# Designing a minibinder against a Bacillales macro domain-containing protein

Target sequence: MLSAKRGDITTVTNVDYICNAANGKGTMGGGVAAAIKGAGGESIEQEAVAYCEKNKPKRGELYTTTAASLPYEEIIHLVTMEAPEEKSNYDVVYSCLQALIRYCQENHIYRVALPALGTATGGLDPDTVAIYYRELLHNVREVQFIAVDIDETFIQALEAE

Starting binder: QLEAIRKELEEELRQNDLTSEEHRRIMFRALAKTFARRFIFASEEEREDFEEALLEILEELAN

The predicted pose of the binder on its target:
């Protein structure tokens, strides 16, 4: 099931997990990643960099870190780009959302928040990404997905249908 | 102006790997809806007809 909320993802309550819009290097210098690092602590980024140096995750994959001082079980890092500031495409959004669905089902995650993927520096159209979210997440009955973003355009697109 | 829309759609398709039938269906539906939003239609039926025309163009471009 899918709902939308405008705001900072680090302030969401009543979820056990939040997602990051991550790069394949693990650095958390901008956007949602910087907000997560700033609110939770730099150890999140230290874990992410260590993971990425060892495992070299590709676009469309995910990995997790601790949430440090944030009140969540883990941070789920959705890899939308291999390096910082790389443009995205809709293949990557599709793959990240499918990976998230599988991860939630396999790990019995019932409530998770996620940001808009690929719409900021990634260059993707928010209305188009919103349709991907609805087509892929709405019918996953056992998981409540909460899309959270400061970008009102993306949130309004999700609420429109 | 139809040629400009076709060129944009072609570019979007070129940037993506559409071997998944599920992804292809979602992408085509998403593009048809978002591109149709650029226009004002006299009726819901006219909007739906335009979306269907865009889907036909996308199918042609994907081959």
């Amino acid at each position: 099931m899918l709902s939308a909320k405008r705001g900072d993802i680090t302030t969401v309550t009543n979820v056990d997990y939040i997602c990051n819009a991550a790069n394949g290097k693990g650095t958390m210098g901008g956007g949602v990643a910087a907000a997560i690092k700033g609110a939770g602590g730099e150890s999140i980024e230290q874990e992410a960099v260590a993971y990425c140096e060892k495992n070299k995750p590709k676009r469309g994959e995910l990995y997790t870190t601790t949430a440090a001082s944030l009140p969540y079980e883990e941070i789920i890092h959705l890899v939308t780009m291999e390096a910082p500031e790389e443009k995205s495409n809709y293949d990557v959004v599709y793959s990240c959302l499918q990976a998230l669905i599988r991860y939630c089902q396999e790990n019995h995650i019932y409530r998770v928040a996620l940001p808009a993927l690929g719409t900021a520096t990634g260059g993707l159209d928010p209305d188009t990404v919103a349709i991907y979210y609805r087509e892929l997440l709405h019918n996953v009955r056992e998981v409540q997905f909460i899309a959270v973003d400061i970008d009102e355009t993306f949130i309004q697109a999700l609420e429109a249908e | 102006q139809l040629e400009a829309i076709r060129k944009e759609l072609e570019e979007e398709l070129r940037q993506n790997d559409l071997t998944s039938e599920e992804h292809r269906r979602i992408m085509f539906r998403a593009l048809a809806k978002t591109f149709a939003r650029r226009f004002i239609f006299a009726s819901e039926e006219e909007r739906e007809d335009f979306e269907e025309a865009l889907l036909e163009i996308l199918e042609e471009l994907a081959n």

All structures and changes in binding described here are computed predictions, unconfirmed by measurement.

## Variant 1: Glu16, Leu26, Gln31

Q: The binder's loop residue Asn16 hydrogen-bonds to the backbone of target Tyr90 and Asp91. In the binder's second helix, Ile26 rests against target Tyr132, Glu135 and Leu136, while Leu31 grazes target Thr128. What happens with glutamate in place of Asn16, leucine in place of Ile26 and glutamine in place of Leu31?

A: The variant is far inferior by the score, so the starting binder remains the parent sequence. No reliable binding arrangement emerges to explain why.

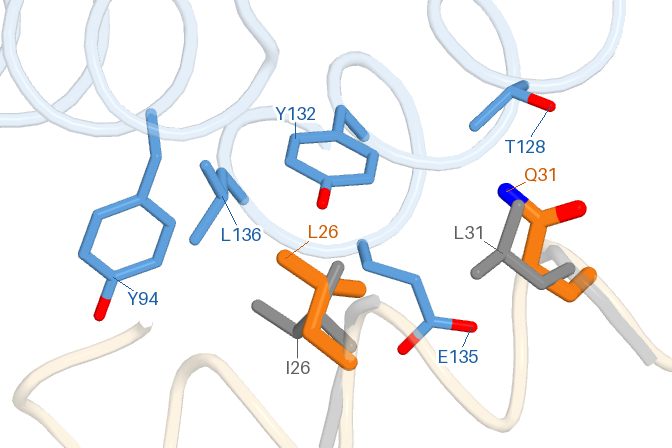
Leu26 and Gln31 with target Tyr94, Thr128, Tyr132, Glu135 and Leu136; old side chains are gray, new ones orange and target residues blue. Dashes in these pictures mark polar contacts in a single prediction; the discussion ignores those that don't recur across predictions.

## Variant 2: Glu16, Leu26, Phe27

Q: Binder Met27, also in the second helix, lies against target Tyr132. What if the same substitutions at 16 and 26 come with phenylalanine in place of Met27?

A: Far superior by the score, this becomes the parent sequence. Glu16 keeps the backbone bonds and reaches target Asn89, despite lying near negatively charged Asp91. Leu26 adds target Tyr94, Phe27 meets target Tyr90, and binder Leu18 gains a backbone bond to Asp91. Fuller nonpolar packing against the tyrosines plausibly helps, although no substitution is isolated.

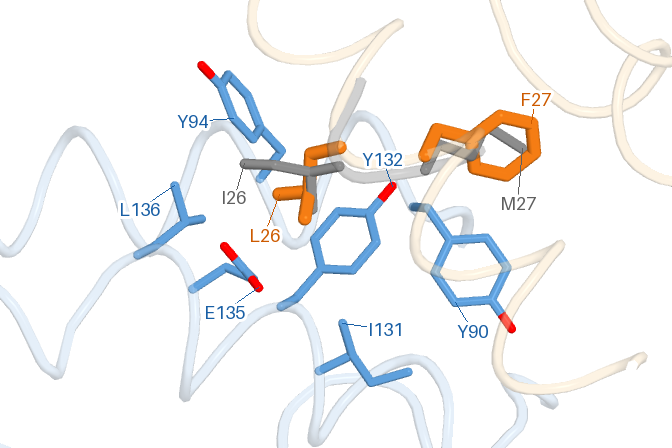
Leu26 and Phe27 with target Tyr90, Tyr94, Ile131, Tyr132, Glu135 and Leu136.

## Variant 3: Lys8, Thr16, Lys38

Q: Binder Glu16 spans target Asn89 to Asp91, whereas Glu8 and Arg38 make no lasting contact. How do lysine in place of Glu8, threonine in place of Glu16 and lysine in place of Arg38 fare?

A: The result is inferior by the score. Thr16 touches only target Tyr90, and binder residues 15, 17 and 18 lose their backbone bonds. Short, branched threonine may support the loop poorly.

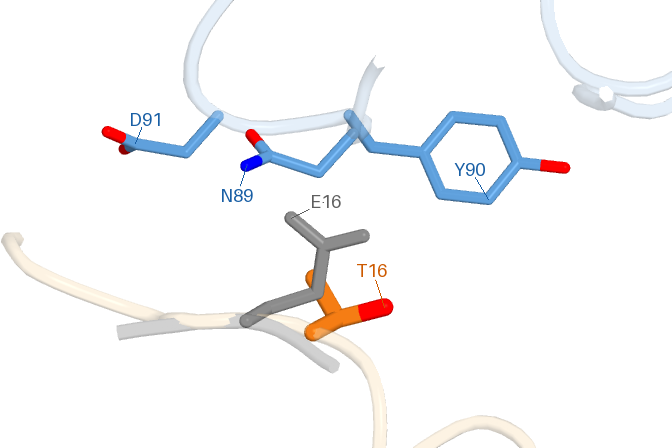
Thr16 with target Asn89, Tyr90 and Asp91.

## Variant 4: Ser16, Lys18, Phe26

Q: In the binder, Glu16 and Leu18 bond to target Asp91, and Leu26 sits against target Tyr94 and Tyr132. What about serine in place of Glu16, lysine in place of Leu18 and phenylalanine in place of Leu26?

A: By the score, this is inferior. Lys18 and Phe26 keep their predecessors' partners, but Ser16 bonds only to Asp91, and binder Thr34 stops packing against target Asp127 and Thr128. Either loss could matter.

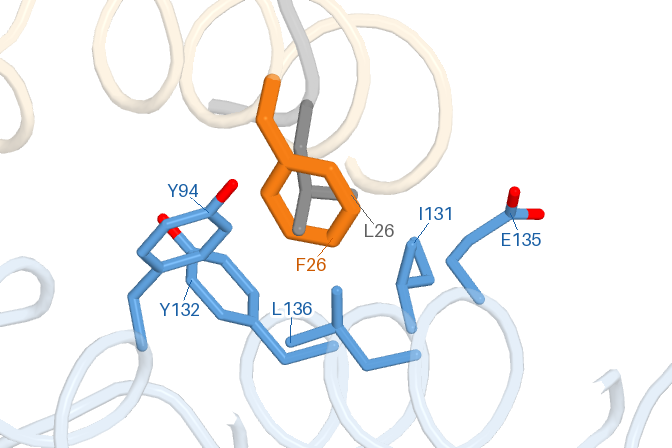
Phe26 with target Tyr94, Ile131, Tyr132, Glu135 and Leu136.

## Variant 5: Asn15, Thr16

Q: Binder Gln15 ends the first helix with a backbone bond to target Asn89, which Glu16 also touches. What follows from asparagine in place of Gln15 and threonine in place of Glu16?

A: This pair is far inferior by the score. Asn15 loses contact, Thr16 only brushes target Tyr90, and the loop's backbone bonds to target Asp91 vanish. Threonine again seems a poor anchor.

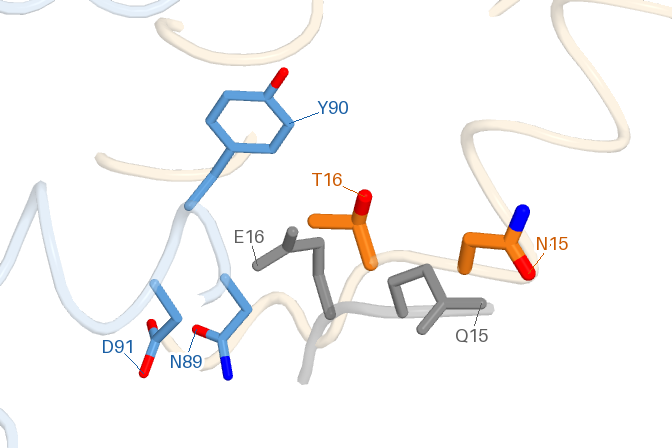
Asn15 and Thr16 with target Asn89, Tyr90 and Asp91.

## Variant 6: Lys12, Gly16, Val23

Q: Binder Glu12 skims target Tyr90, Glu16 bonds to its backbone, and second-helix His23 hydrogen-bonds to target Asp91 and Tyr132. What do lysine in place of Glu12, glycine in place of Glu16 and valine in place of His23 do?

A: The variant is far inferior by the score, with no dependable docked structure. Neither glycine nor valine offers side-chain hydrogen bonds, so two anchors may disappear together.

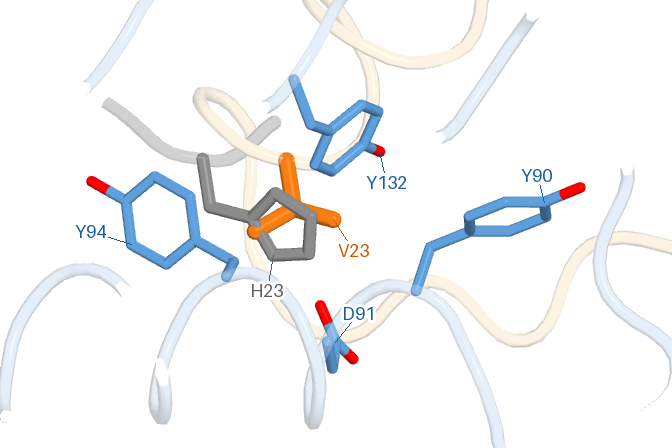
Val23 with target Tyr90, Asp91, Tyr94 and Tyr132.

## Variant 7: Lys17, Glu33

Q: The backbone of binder Asp17 bonds to target Asp91, and second-helix Lys33 leans on target Ile131. What comes of lysine in place of Asp17 and glutamate in place of Lys33?

A: The pair is superior by the score and is carried forward in the parent sequence. Both contacts persist, and binder Arg37 now lies near like-charged target Arg134, so contacts do not explain the gain. The reversed charges may suit nearby Asp91 and Arg134, though neither forms a salt bridge.

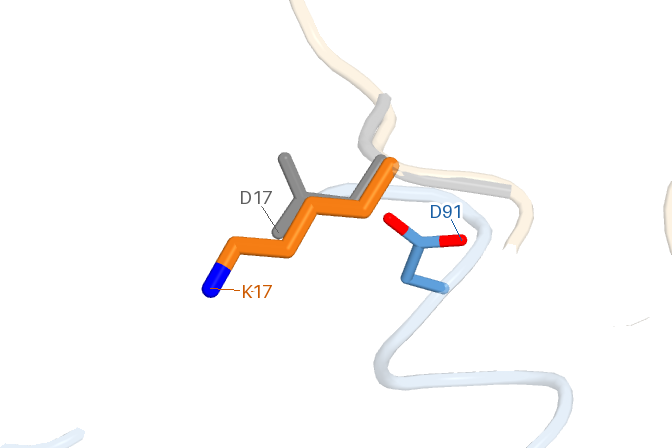
Lys17 with target Asp91.

## Variant 8: Val12, Asp25, Trp50

Q: Binder Glu12 grazes target Tyr90, while Arg25 and third-helix Phe50 have no steady partner on the target. How about valine in place of Glu12, aspartate in place of Arg25 and tryptophan in place of Phe50?

A: By the score, the trio is far inferior. No new residue holds the target. Binder Glu33 gains a salt bridge to target Arg134, but Gln15 and Glu16 lose contacts, suggesting an indirect disturbance.

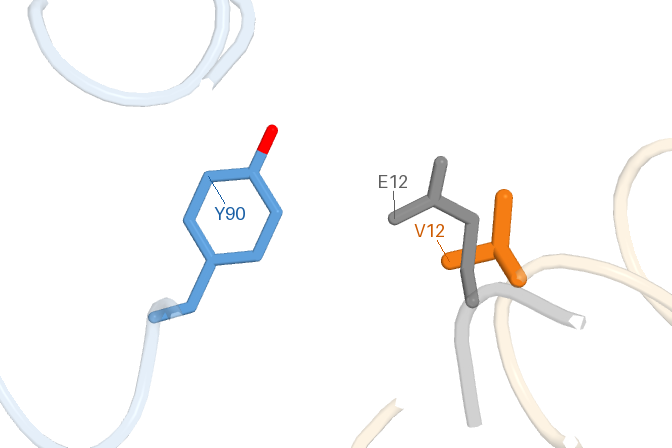
Val12 with target Tyr90.

## Variant 9: Gln31, Lys38

Q: Neither Leu31 nor Arg38 of the binder now touches the target consistently. What is the effect of glutamine in place of Leu31 and lysine in place of Arg38?

A: The outcome is inferior by the score. Gln31 brushes target Tyr90 and Thr128, while binder Thr34 loses packing against target Asp127 and Thr128. A polar residue at 31 may unsettle the helix.

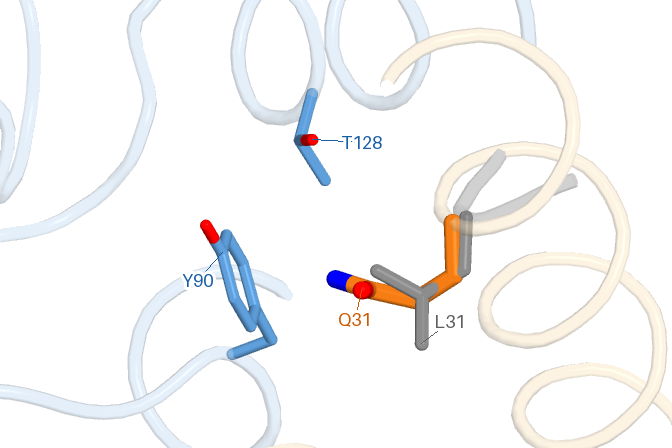
Gln31 with target Tyr90 and Thr128.

## Variant 10: Lys8, Val17, Lys37

Q: Binder Glu8 has no steady contact, Lys17 bonds to target Asp91, and Arg37 forms a salt bridge with target Asp127. What happens with lysine in place of Glu8, valine in place of Lys17 and lysine in place of Arg37?

A: This is far inferior by the score. Lys37 keeps the bridge, but Val17 loses the backbone bond, and binder Gln15 and Glu16 shed contacts. The loop is the likelier problem.

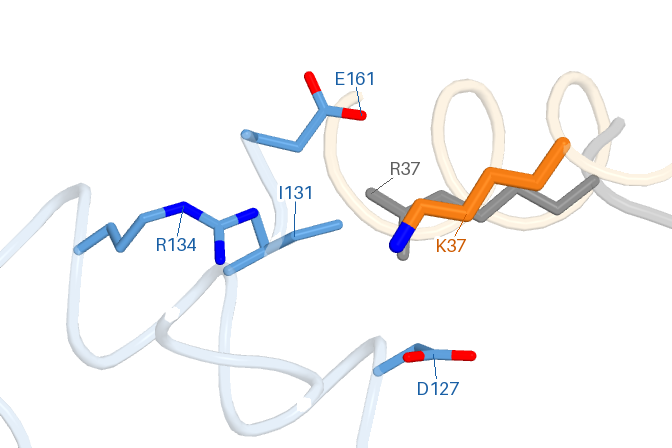
Lys37 with target Asp127, Ile131, Arg134 and Glu161.

## Variant 11: Thr15, Val17

Q: Binder Gln15 and Lys17 bond through their backbones to target Asn89 and Asp91, respectively. What about threonine in place of Gln15 and valine in place of Lys17?

A: Far inferior by the score, the variant loses both bonds, although binder Thr19 gains one to Asp91. Side chains that branch beside the backbone restrict its shape, which may redirect the loop.

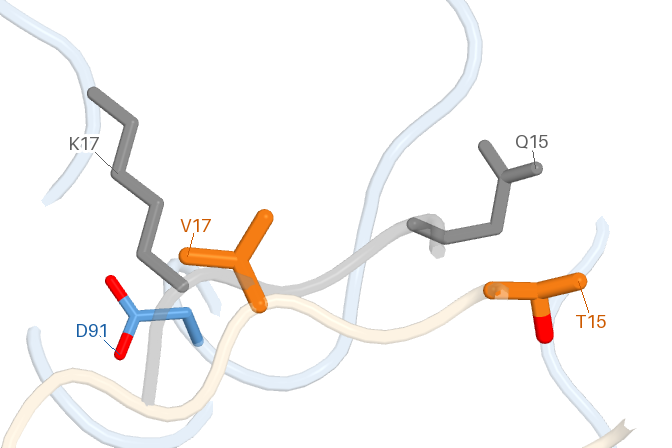
Thr15 and Val17 with target Asp91.

## Variant 12: Thr15, Val17, Gln31

Q: What if those two substitutions at the binder's backbone-bonding positions are joined by glutamine in place of Leu31, which lacks steady contact?

A: This too is far inferior by the score. Gln31 only skims target Tyr90 and Thr128, apparently too little to offset the lost bonds at binder positions 15, 17 and 18.

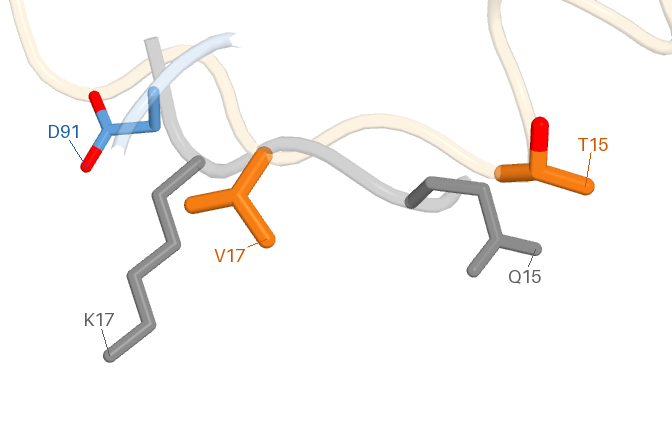
Thr15 and Val17 with target Asp91.

## Variant 13: Ser5, Val17

Q: Binder Ile5, in the first helix, makes no lasting target contact, while Lys17 bonds to target Asp91. How do serine in place of Ile5 and valine in place of Lys17 fare?

A: Together they are far inferior by the score. Ser5 finds no partner, Val17 scarcely reaches Asp91, and binder Gln15 and Glu16 lose bonds, again implicating the loop.

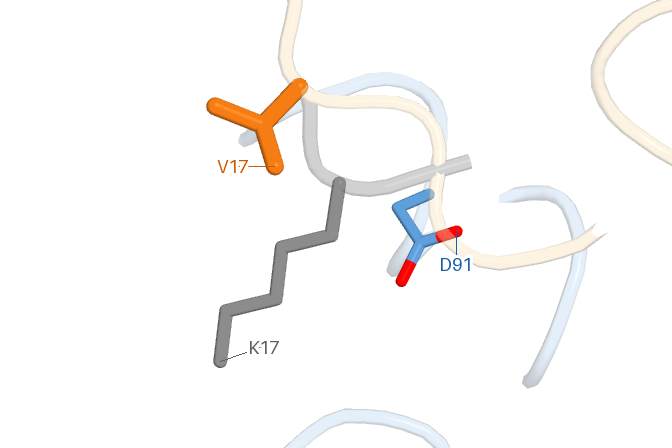
Val17 with target Asp91.

## Variant 14: Val17, Ala46

Q: Unlike Lys17, the binder's third-helix Glu46 has no steady target contact. What follows from valine in place of Lys17 and alanine in place of Glu46?

A: The score rates this far inferior. Ala46 makes no contact, and the loop again loses bonds to target Asp91, pointing to valine as the shared cause.

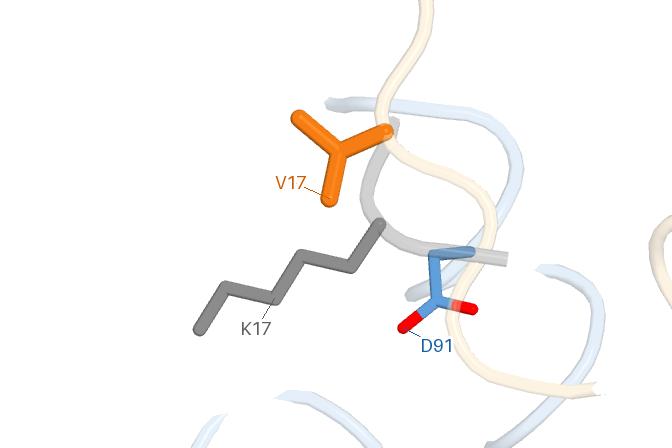
Val17 with target Asp91.

## Variant 15: Val17, Lys38

Q: Binder Lys17 holds target Asp91, while Arg38 holds nothing steadily. What about valine in place of Lys17 with lysine in place of Arg38?

A: The variant is far inferior by the score. Lys38 stays unengaged, while binder residues 15 to 17 lose hydrogen bonds. Valine is never tested alone, but the recurring pattern suggests it distorts the loop.

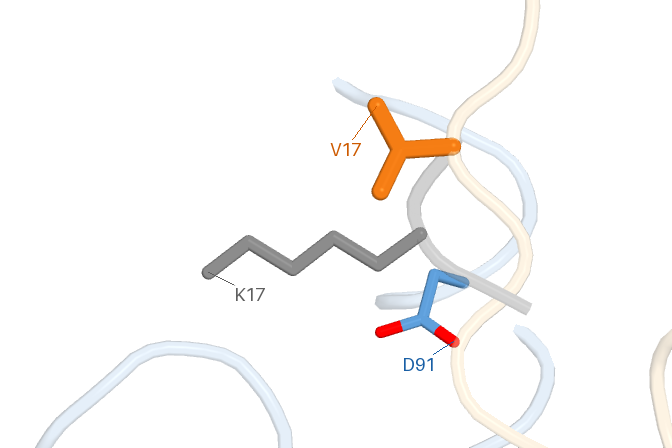
Val17 with target Asp91.

## Variant 16: Thr29, His37

Q: In the binder's second helix, Arg29 now lacks a steady partner, while Arg37 pairs with target Asp127. What do threonine in place of Arg29 and histidine in place of Arg37 bring?

A: By the score, they are far inferior. Neither holds the target, and binder Gln15 and Glu16 also lose contacts. Histidine, shorter and mostly uncharged, probably cannot sustain the salt bridge.

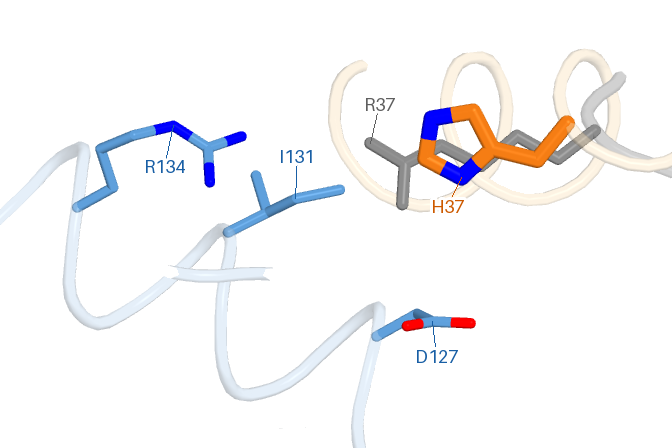
His37 with target Asp127, Ile131 and Arg134.

## What this target wants

Variant 7 is the best overall, far superior to the start by the score, with a confidently predicted interface. It carries Glu16, Lys17, Leu26, Phe27 and Glu33.

Its sequence: QLEAIRKELEEELRQEKLTSEEHRRLFFRALAETFARRFIFASEEEREDFEEALLEILEELAN

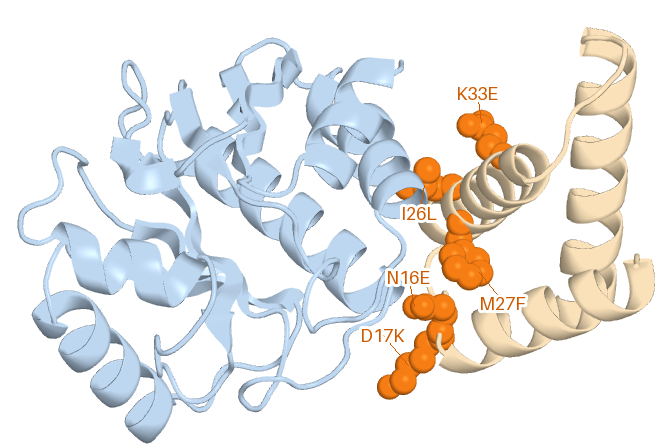
The whole final complex, with the target pale blue, the binder pale orange and side chains that differ from the start as orange spheres.

The predictions favor a binder whose residues 15 to 18 hydrogen-bond to target Asn89, Tyr90 and Asp91, largely through backbone atoms. Long polar side chains suit 15 to 17, here glutamine, glutamate and lysine. Variants with valine at 17, or shorter residues at 15 or 16, consistently score below their parent sequence.

Along the second helix, the predictions favor His23 bridging target Asp91 and Tyr132, nonpolar Leu26 against target Tyr94 and Leu136, and aromatic Phe27 against target Tyr90. Small Ala30 and Glu33 cover target Ile131, Thr34 bonds to target Thr128, and a long, positive side chain at 37 pairs with target Asp127.

The predictions also argue against valine at 23, glutamine at 31 and histidine at 37, though each appears only alongside other substitutions.